# Engineering a nanobody against bovine FKBP2

The target is the FKBP-type domain of the bovine peptidyl-prolyl cis-trans isomerase FKBP2: GDVLHMHYTGKLEDGTEFDSSLPQNQPFVFSLGTGQVIKGWDQGLLGMCEGEKRKLVIPSELGYGERGAPPKIPGGATLVFEVELLKIE

The starting binder is a 119-residue nanobody: EVQLVESGGGLVQAGGSLRLSCAASGFTFSRNIMYWYRQAPGKQRVVVASISTDGDTDYSNSVKGRFTISRDNAKNTVYLQMNSLKPEDTAVYYCARFQLPYPEDEIHWGQGTQVTVSS

In silico complex, binder last:
């Protein structure tokens, strides 16, 4: 239920970047554990402290499944996120 | 509030062309993947074209080579250039936006614009 302010970079297993909050320097803000983000984030971000950096390896079942998110995320893809928790509200 | 307003649809003869536009507001356009979907009568809504935040594109096999998606981040607008139109392309065309890492059920849709291709 906490509101988190995060920077992140998402990559496929081969290192291909598909998204990042960093180029616009605009933190992503969401409520943890409420289904506002993919399941892999709701599960993988539990217990983070302010200032912590974490690497999440998210299987497709906890990400975007067999459909993916075209054009950058193919179906069945494992997602690798590098995240930094900036603030908890 | 998120708003997506499609325009440019109409009636066109087979072999013709149309250009659809989608004006967007209420969200950070440059952070969103943009899609064109279509829904033919009695069919499910399906994606025909996608464009990522950095300009990479993907197309369904049925439109590849004939349709081109593009975006103008300065105008918060996504376009679909449809060439060599066929009667099978007759559908309501929807603009949609999606932002990672939201779950897939958080996609937002426009109102749609009708494209009718006569033989």
């Amino acid at each position: 239920g906490d509101v988190l302010h995060m920077h992140y970079t998402g990559k496929l297993e081969d290192g291909t970047e598909f998204d990042s909050s960093l180029p616009q320097n605009q933190p992503f803000v969401f409520s943890l554990g409420t289904g506002q983000v993919i399941k892999g984030w709701d599960q993988g971000l539990l217990g983070m402290c302010e200032g912590e950096k974490r690497k999440l390896v998210i299987p497709s079942e906890l990400g975007y499944g067999e459909r993916g998110a075209p054009p950058k995320i193919p179906g069945g893809a494992t997602l690798v996120f590098e995240v930094e928790l900036l603030k908890i509200e | 509030e998120v708003q997506l307003v499609e325009s440019g649809g109409g009636l066109v003869q087979a072999g013709g062309s149309l250009r659809l536009s989608c004006a967007a507001s209420g969200f950070t356009f440059s952070r969103n993947i943009m899609y064109w979907y279509r829904q033919a009568p009695g069919k499910q809504r399906v994606v025909v074209a996608s464009i990522s935040t950095d300009g990479d594109t993907d197309y369904s096999n049925s439109v590849k080579g004939r349709f081109t998606i593009s975006r103008d981040n300065a105008k918060n607008t996504v376009y679909l250039q449809m060439n060599s139109l066929k009667p099978e392309d007759t559908a309501v065309y929807y603009c949609a936006r999606f932002q990672l890492p939201y779950p897939e059920d958080e996609i937002h849709w426009g109102q749609g614009t009708q494209v009718t291709v006569s033989s």

The site centers on a hydrophobic pocket formed by target Y8, F28, V37, I38, W41, Y64 and F81, bordered by D19, Q36 and the loop from R67 to I73. The binder places L100 and P101 of CDR3 at the pocket, while CDR1 and CDR2 meet its edges. Numbering is sequential along each chain and follows no antibody scheme.

All structures and effects on binding are computed, not measured. Each round modifies the best design so far, called the reference.

## 1. D54->M and F98->T

Together, D54->M and F98->T weaken predicted affinity for the target. Binder D54 trades its salt bridge with target K72 for methionine packing against target E17. Binder F98 rests on target Y64, whereas the smaller threonine finds no lasting partner. The salt bridge from binder R31 to target D19 also disappears. The starting design remains the reference.

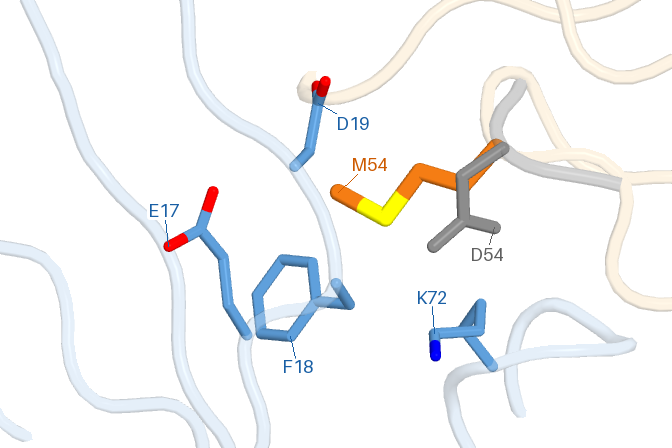
D54->M near target E17 and K72, with the old side chain gray, the new one orange and target residues blue. Only one of the repeated predictions is pictured each time, with dashes for its possible hydrogen bonds; the text goes by what most predictions agree on, which may be fewer bonds.

## 2. S52->E and P101->F

Due to S52->E and P101->F, the modelled interaction is severely undermined. In the reference, binder S52 lies against target P71 and K72, and binder P101 nestles among target Y8, F28 and W41. Phenylalanine may be too bulky for this pocket, but the variant cannot be placed reliably, so its contacts offer no explanation. Both substitutions are dropped.

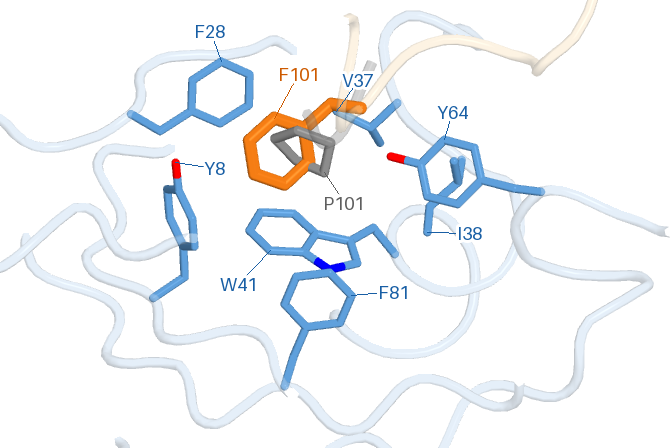
P101->F with target Y8, F28, W41 and F81.

## 3. F98->G and P103->N

Within CDR3, F98->G and P103->N are predicted to strongly disfavor binding. They remove the ring that meets target Y64 and the proline that meets target Q36 and V37. Both could make the loop more flexible, although no dependable bound structure emerges to support this. The reference stands.

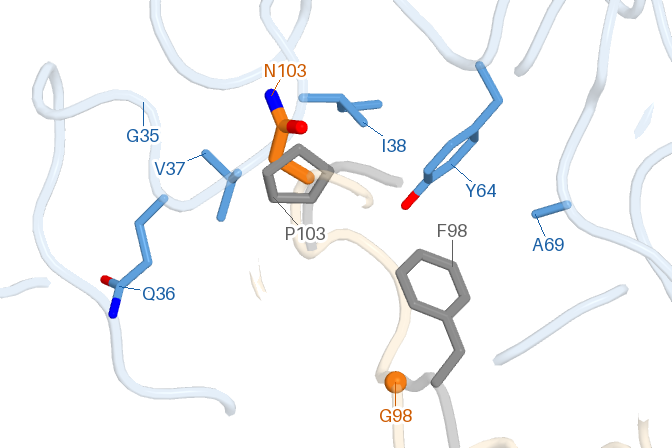
F98->G and P103->N with target Q36, V37 and Y64.

## 4. Y102->G and P103->S

For the variant with Y102->G and P103->S, predicted affinity rises relative to the reference. Binder position 102 loses its packing against target F28 but keeps its backbone hydrogen bond to target Y64. Binder S103 still touches target V37 and adds hydrogen bonds to the backbone of target G35 and Q36.

Serine offers a hydroxyl and a backbone NH, both absent from proline, which plausibly explains the gain. Binder Q99 also picks up target F28, and binder P101 reaches target F81. Both substitutions are carried forward.

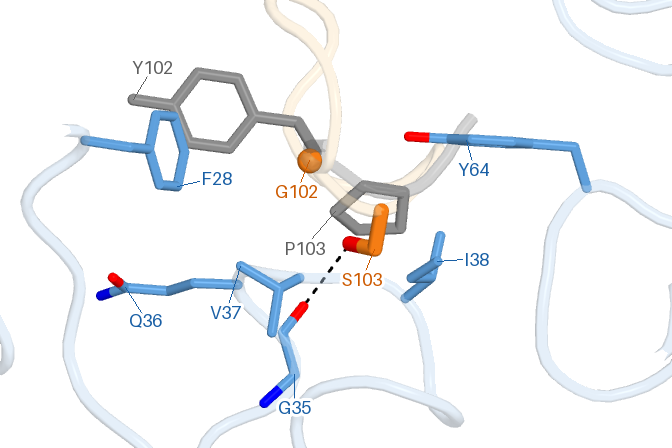
Y102->G and P103->S with target F28, G35, Q36 and Y64.

## 5. Y35->G and S103->M

The pair Y35->G and S103->M greatly weakens predicted affinity. In the reference, binder Y35 packs against target P70 and hydrogen-bonds to its backbone, while binder S103 bonds to the backbone of target G35. Neither replacement has a hydroxyl for these roles, but the variant's position on the target is too uncertain to establish a cause. Neither is kept.

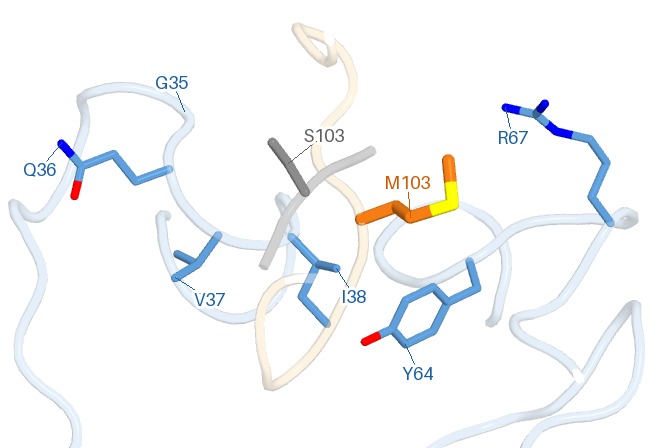
S103->M with target G35, Q36 and V37.

## 6. E104->W and E106->Y

Due to E104->W and E106->Y, the computed interaction is slightly reinforced. Binder position 104 gives up a salt bridge with target R67, and its new indole packs against target Y64 and A69, with a hydrogen bond to the backbone of target G68. Binder Y106 touches target Q36, as the glutamate does.

The added packing may only just outweigh the losses, which include the bond from binder S103 to target G35. This variant becomes the reference.

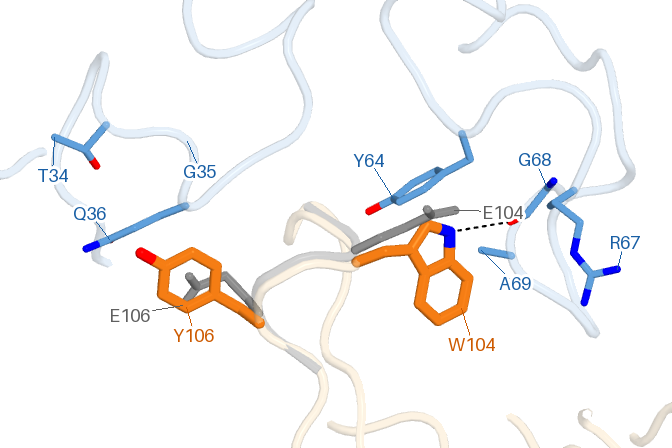
E104->W and E106->Y with target Q36, Y64, R67, G68 and A69.

## 7. S30->G and G102->Y

Within the binding loops, S30->G and G102->Y are predicted to favor binding. Binder position 30 goes from having no stable partner to grazing target Q24. The restored Y102 packs against target F28 and Q36, and binder S103 regains its bond to target G35, though it leaves V37.

The tyrosine seems the likelier contributor, suggesting that round 4 gains despite its removal. Both substitutions enter the reference.

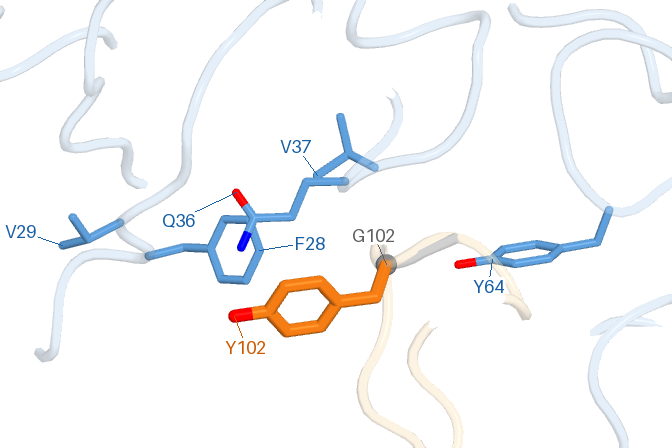
G102->Y with target F28, Q36 and Y64.

## 8. D56->Y and Y102->Q

For the variant with D56->Y and Y102->Q, predicted affinity stays about level. Binder Y56 still lies against target K72 but cannot form the salt bridge. Binder Q102 keeps contact with target F28 and Y64 while losing Q36. New hydrogen bonds, from binder T28 to target Q26 and binder R31 to target S20, may compensate. The reference is unchanged.

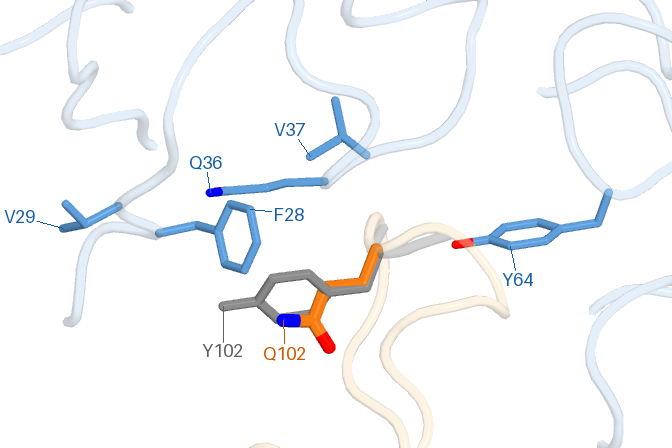
Y102->Q with target F28, Q36 and Y64.

## 9. Y35->E and P101->I

Combining Y35->E with P101->I weakens predicted affinity. Binder E35 only brushes target P70, without the tyrosine's hydrogen bond. Isoleucine preserves the proline's pocket contacts and adds target V37, but neighboring binder L100 loses its bond to target Y8 and its packing against F18. Filling a pocket more fully may thus disturb the adjacent residue. The pair is discarded.

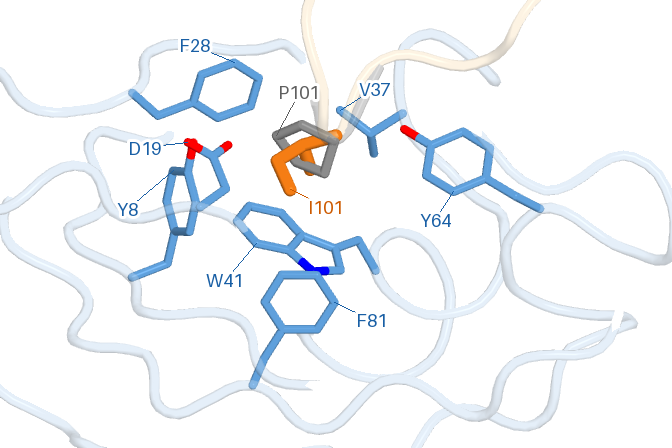
P101->I with target Y8, F28, V37 and W41.

## 10. W104->E and Y106->E

Due to W104->E and Y106->E, the modelled interaction is undermined. Reversing round 6 restores the salt bridge from binder E104 to target R67 but sacrifices the tryptophan's contacts with target G68 and A69. Binder framework residue Y37 also loses the hydrogen bond it makes to target R67 in the reference. Binder E106 still touches target Q36, so position 104 probably matters more. The aromatic pair stays.

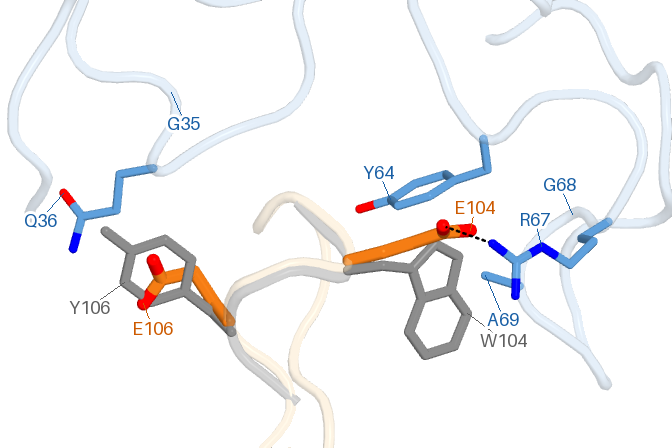
W104->E and Y106->E with target Q36, R67, G68 and A69.

## 11. W104->P and Y106->Q

Within CDR3, W104->P and Y106->Q are expected to disfavor binding. Proline reaches only target Y64, whereas tryptophan also spans target R67 to A69. Binder Q106 merely skims target G35 and Q36. Hydrogen bonds from binder Y37 to target R67 and binder S103 to target G35 disappear too. The reference is retained.

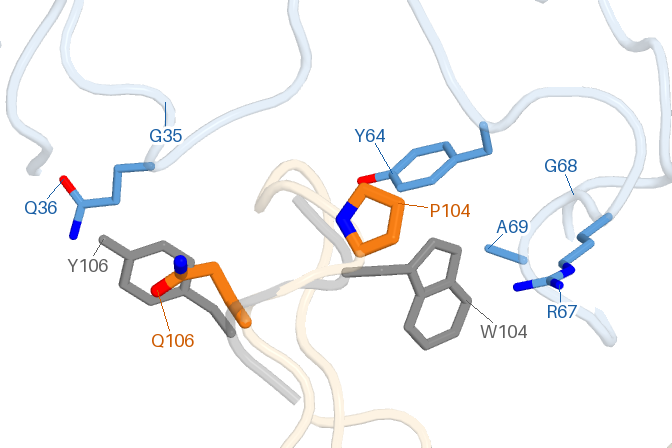
W104->P and Y106->Q with target G35, Q36, Y64 and R67.

## 12. Y102->H and W104->E

For the variant with Y102->H and W104->E, computed affinity falls. Histidine holds target F28 but loses Q36. Glutamate again pairs with target R67 at the expense of G68 and A69. Because similar contact changes at binder position 102 are tolerated in round 8, losing the tryptophan is the more probable cause. Neither substitution is adopted.

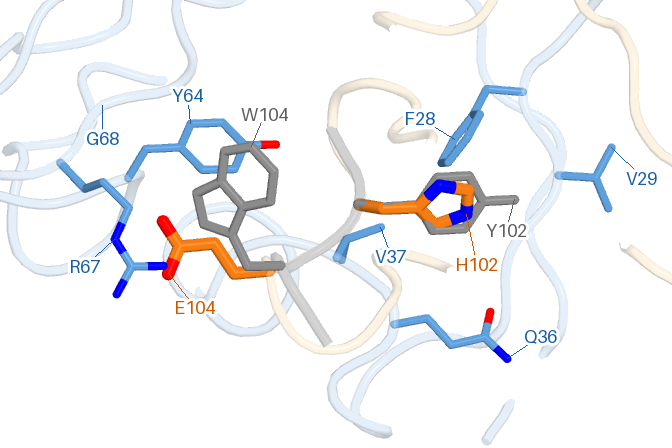
Y102->H and W104->E with target F28, Q36, Y64 and R67.

## 13. F98->L and W104->P

Together, F98->L and W104->P weaken predicted affinity. In the reference, both aromatic side chains press against target Y64. Leucine makes only glancing contact with target Y64 and A69, and proline keeps Y64 but releases target R67 to A69. This patch appears to suit broad rings, and the reference keeps both.

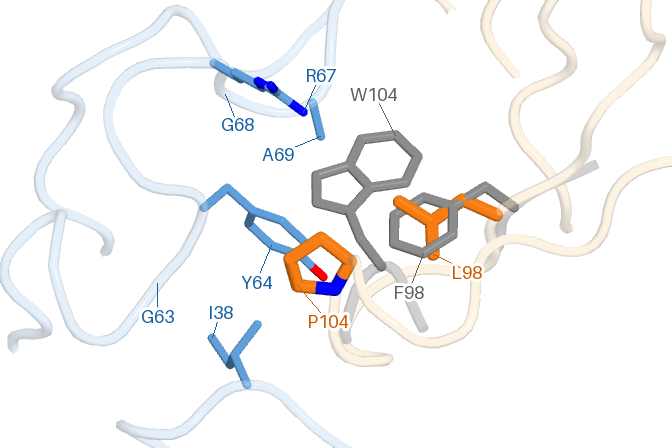
F98->L and W104->P with target Y64, R67, G68 and A69.

## 14. R31->T and Q99->W

Due to R31->T and Q99->W, the predicted interaction is sharply undermined. Binder T31 still touches target Q24 but lacks the arginine's salt bridge to target D19 and hydrogen bond to Y8. Binder W99 packs against target Q26 and F28, where glutamine only grazes F28. The extra packing seemingly cannot replace the polar anchor, though the tryptophan may carry its own cost. Both are dropped.

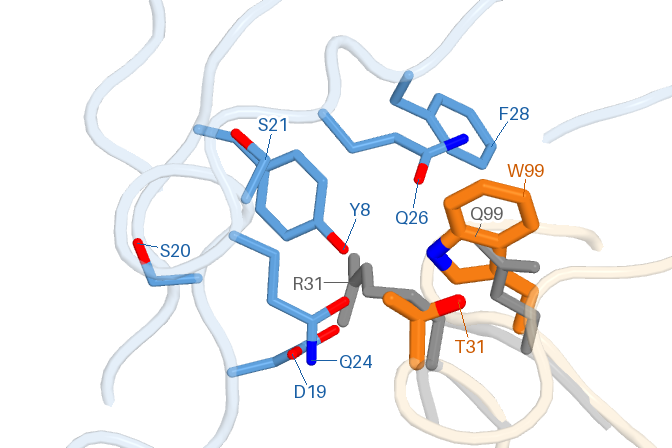
R31->T and Q99->W with target Y8, D19, Q26 and F28.

## 15. Y35->M and Y102->W

Within the binding region, Y35->M and Y102->W are predicted to disfavor binding. Methionine loses the tyrosine's hold on target P70. Binder W102 keeps target F28 but, despite its size, loses Q36. Binder R31 also drops its hydrogen bond to target Y8, so the cost may be spread across the interface. The reference stands.

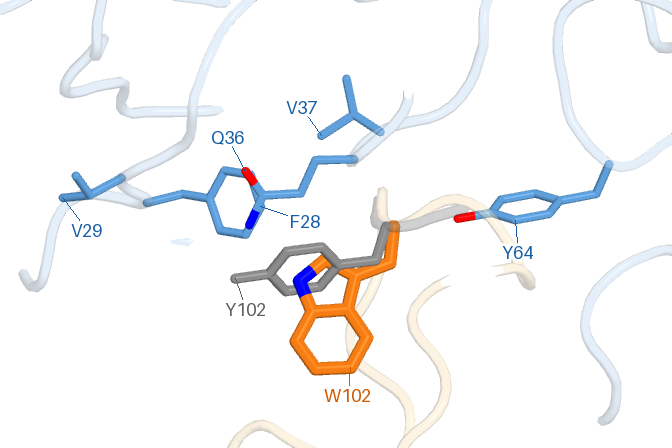
Y102->W with target F28, Q36 and Y64.

## 16. Y102->G and W104->L

For the variant with Y102->G and W104->L, predicted affinity falls steeply. Glycine removes the packing against target F28 and Q36, while leucine retains target Y64 and R67 but loses G68 and A69. Binder G102 also occurs in the improved design of round 4, so the large drop may reflect trimming both side chains together. The variant is set aside.

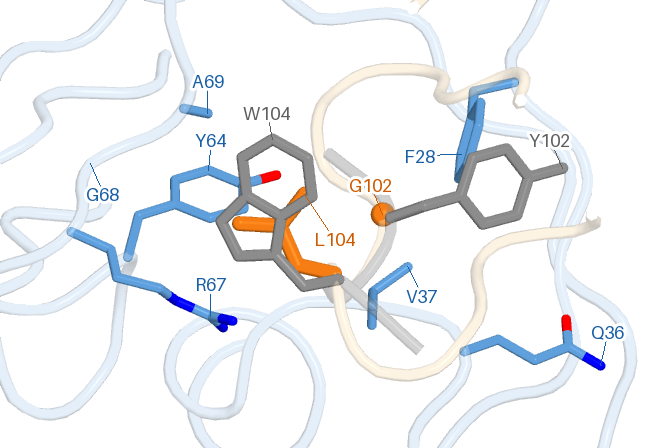
Y102->G and W104->L with target F28, Q36, Y64 and G68.

## 17. Y102->S and W104->Y

The pair Y102->S and W104->Y weakens predicted affinity. Binder Y104 reproduces much of the tryptophan's role, including the bond to target G68, but misses A69. Binder S102 keeps the backbone bond to target Y64 without packing against F28 or Q36. Either loss could be responsible, and neither substitution is kept.

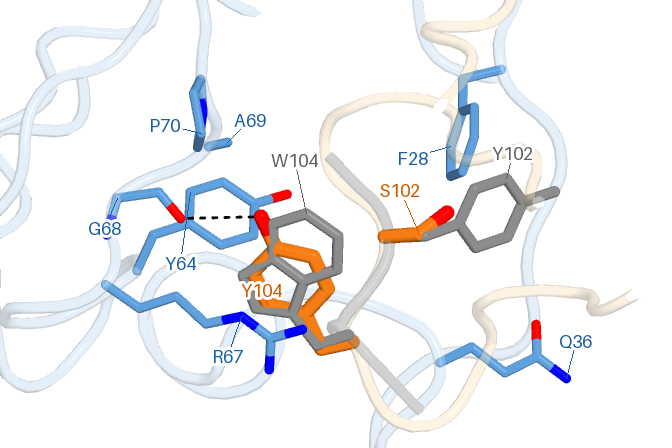
Y102->S and W104->Y with target F28, Y64, G68 and A69.

## The final design

The best design is the reference from round 7, which differs from the start by S30->G, P103->S, E104->W and E106->Y. It is predicted to bind far better than the starting nanobody, and its interface is modelled with confidence.

Final sequence: EVQLVESGGGLVQAGGSLRLSCAASGFTFGRNIMYWYRQAPGKQRVVVASISTDGDTDYSNSVKGRFTISRDNAKNTVYLQMNSLKPEDTAVYYCARFQLPYSWDYIHWGQGTQVTVSS

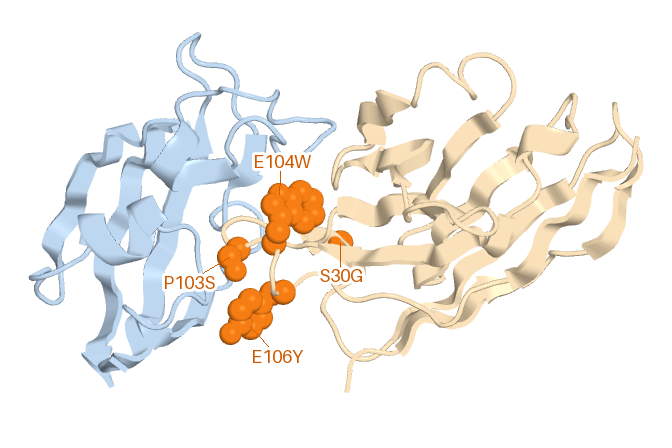
The final complex, with the target pale blue, the binder pale orange and side chains that differ from the start as orange spheres.

## What this target wants from a binder

The predictions favor a compact hydrophobic CDR3 tip, with binder L100 and P101 packing in the pocket and making backbone hydrogen bonds to target Y8, I38 and Y64. Beside it, they favor tyrosine at binder 102 against target F28, although glutamine may serve, and serine at binder 103 to engage the backbone of target G35 and Q36. Aromatic binder F98 and W104 cover target Y64, with the tryptophan extending along target R67 to A69, while binder Y106 meets target Q36.

At the rim, the favored design pairs binder R31 with target D19 and Y8, binder Y35 with target P70, and acidic CDR2 residues with target K72. The charge at binder 56 appears replaceable.

The predictions argue against enlarging binder P101, shrinking F98 or W104, and replacing R31 or Y35. Because the substitutions come in pairs, each single-position preference is an inference. Overall, the models favor a snug tip flanked by aromatic packing and held by polar contacts at the rim.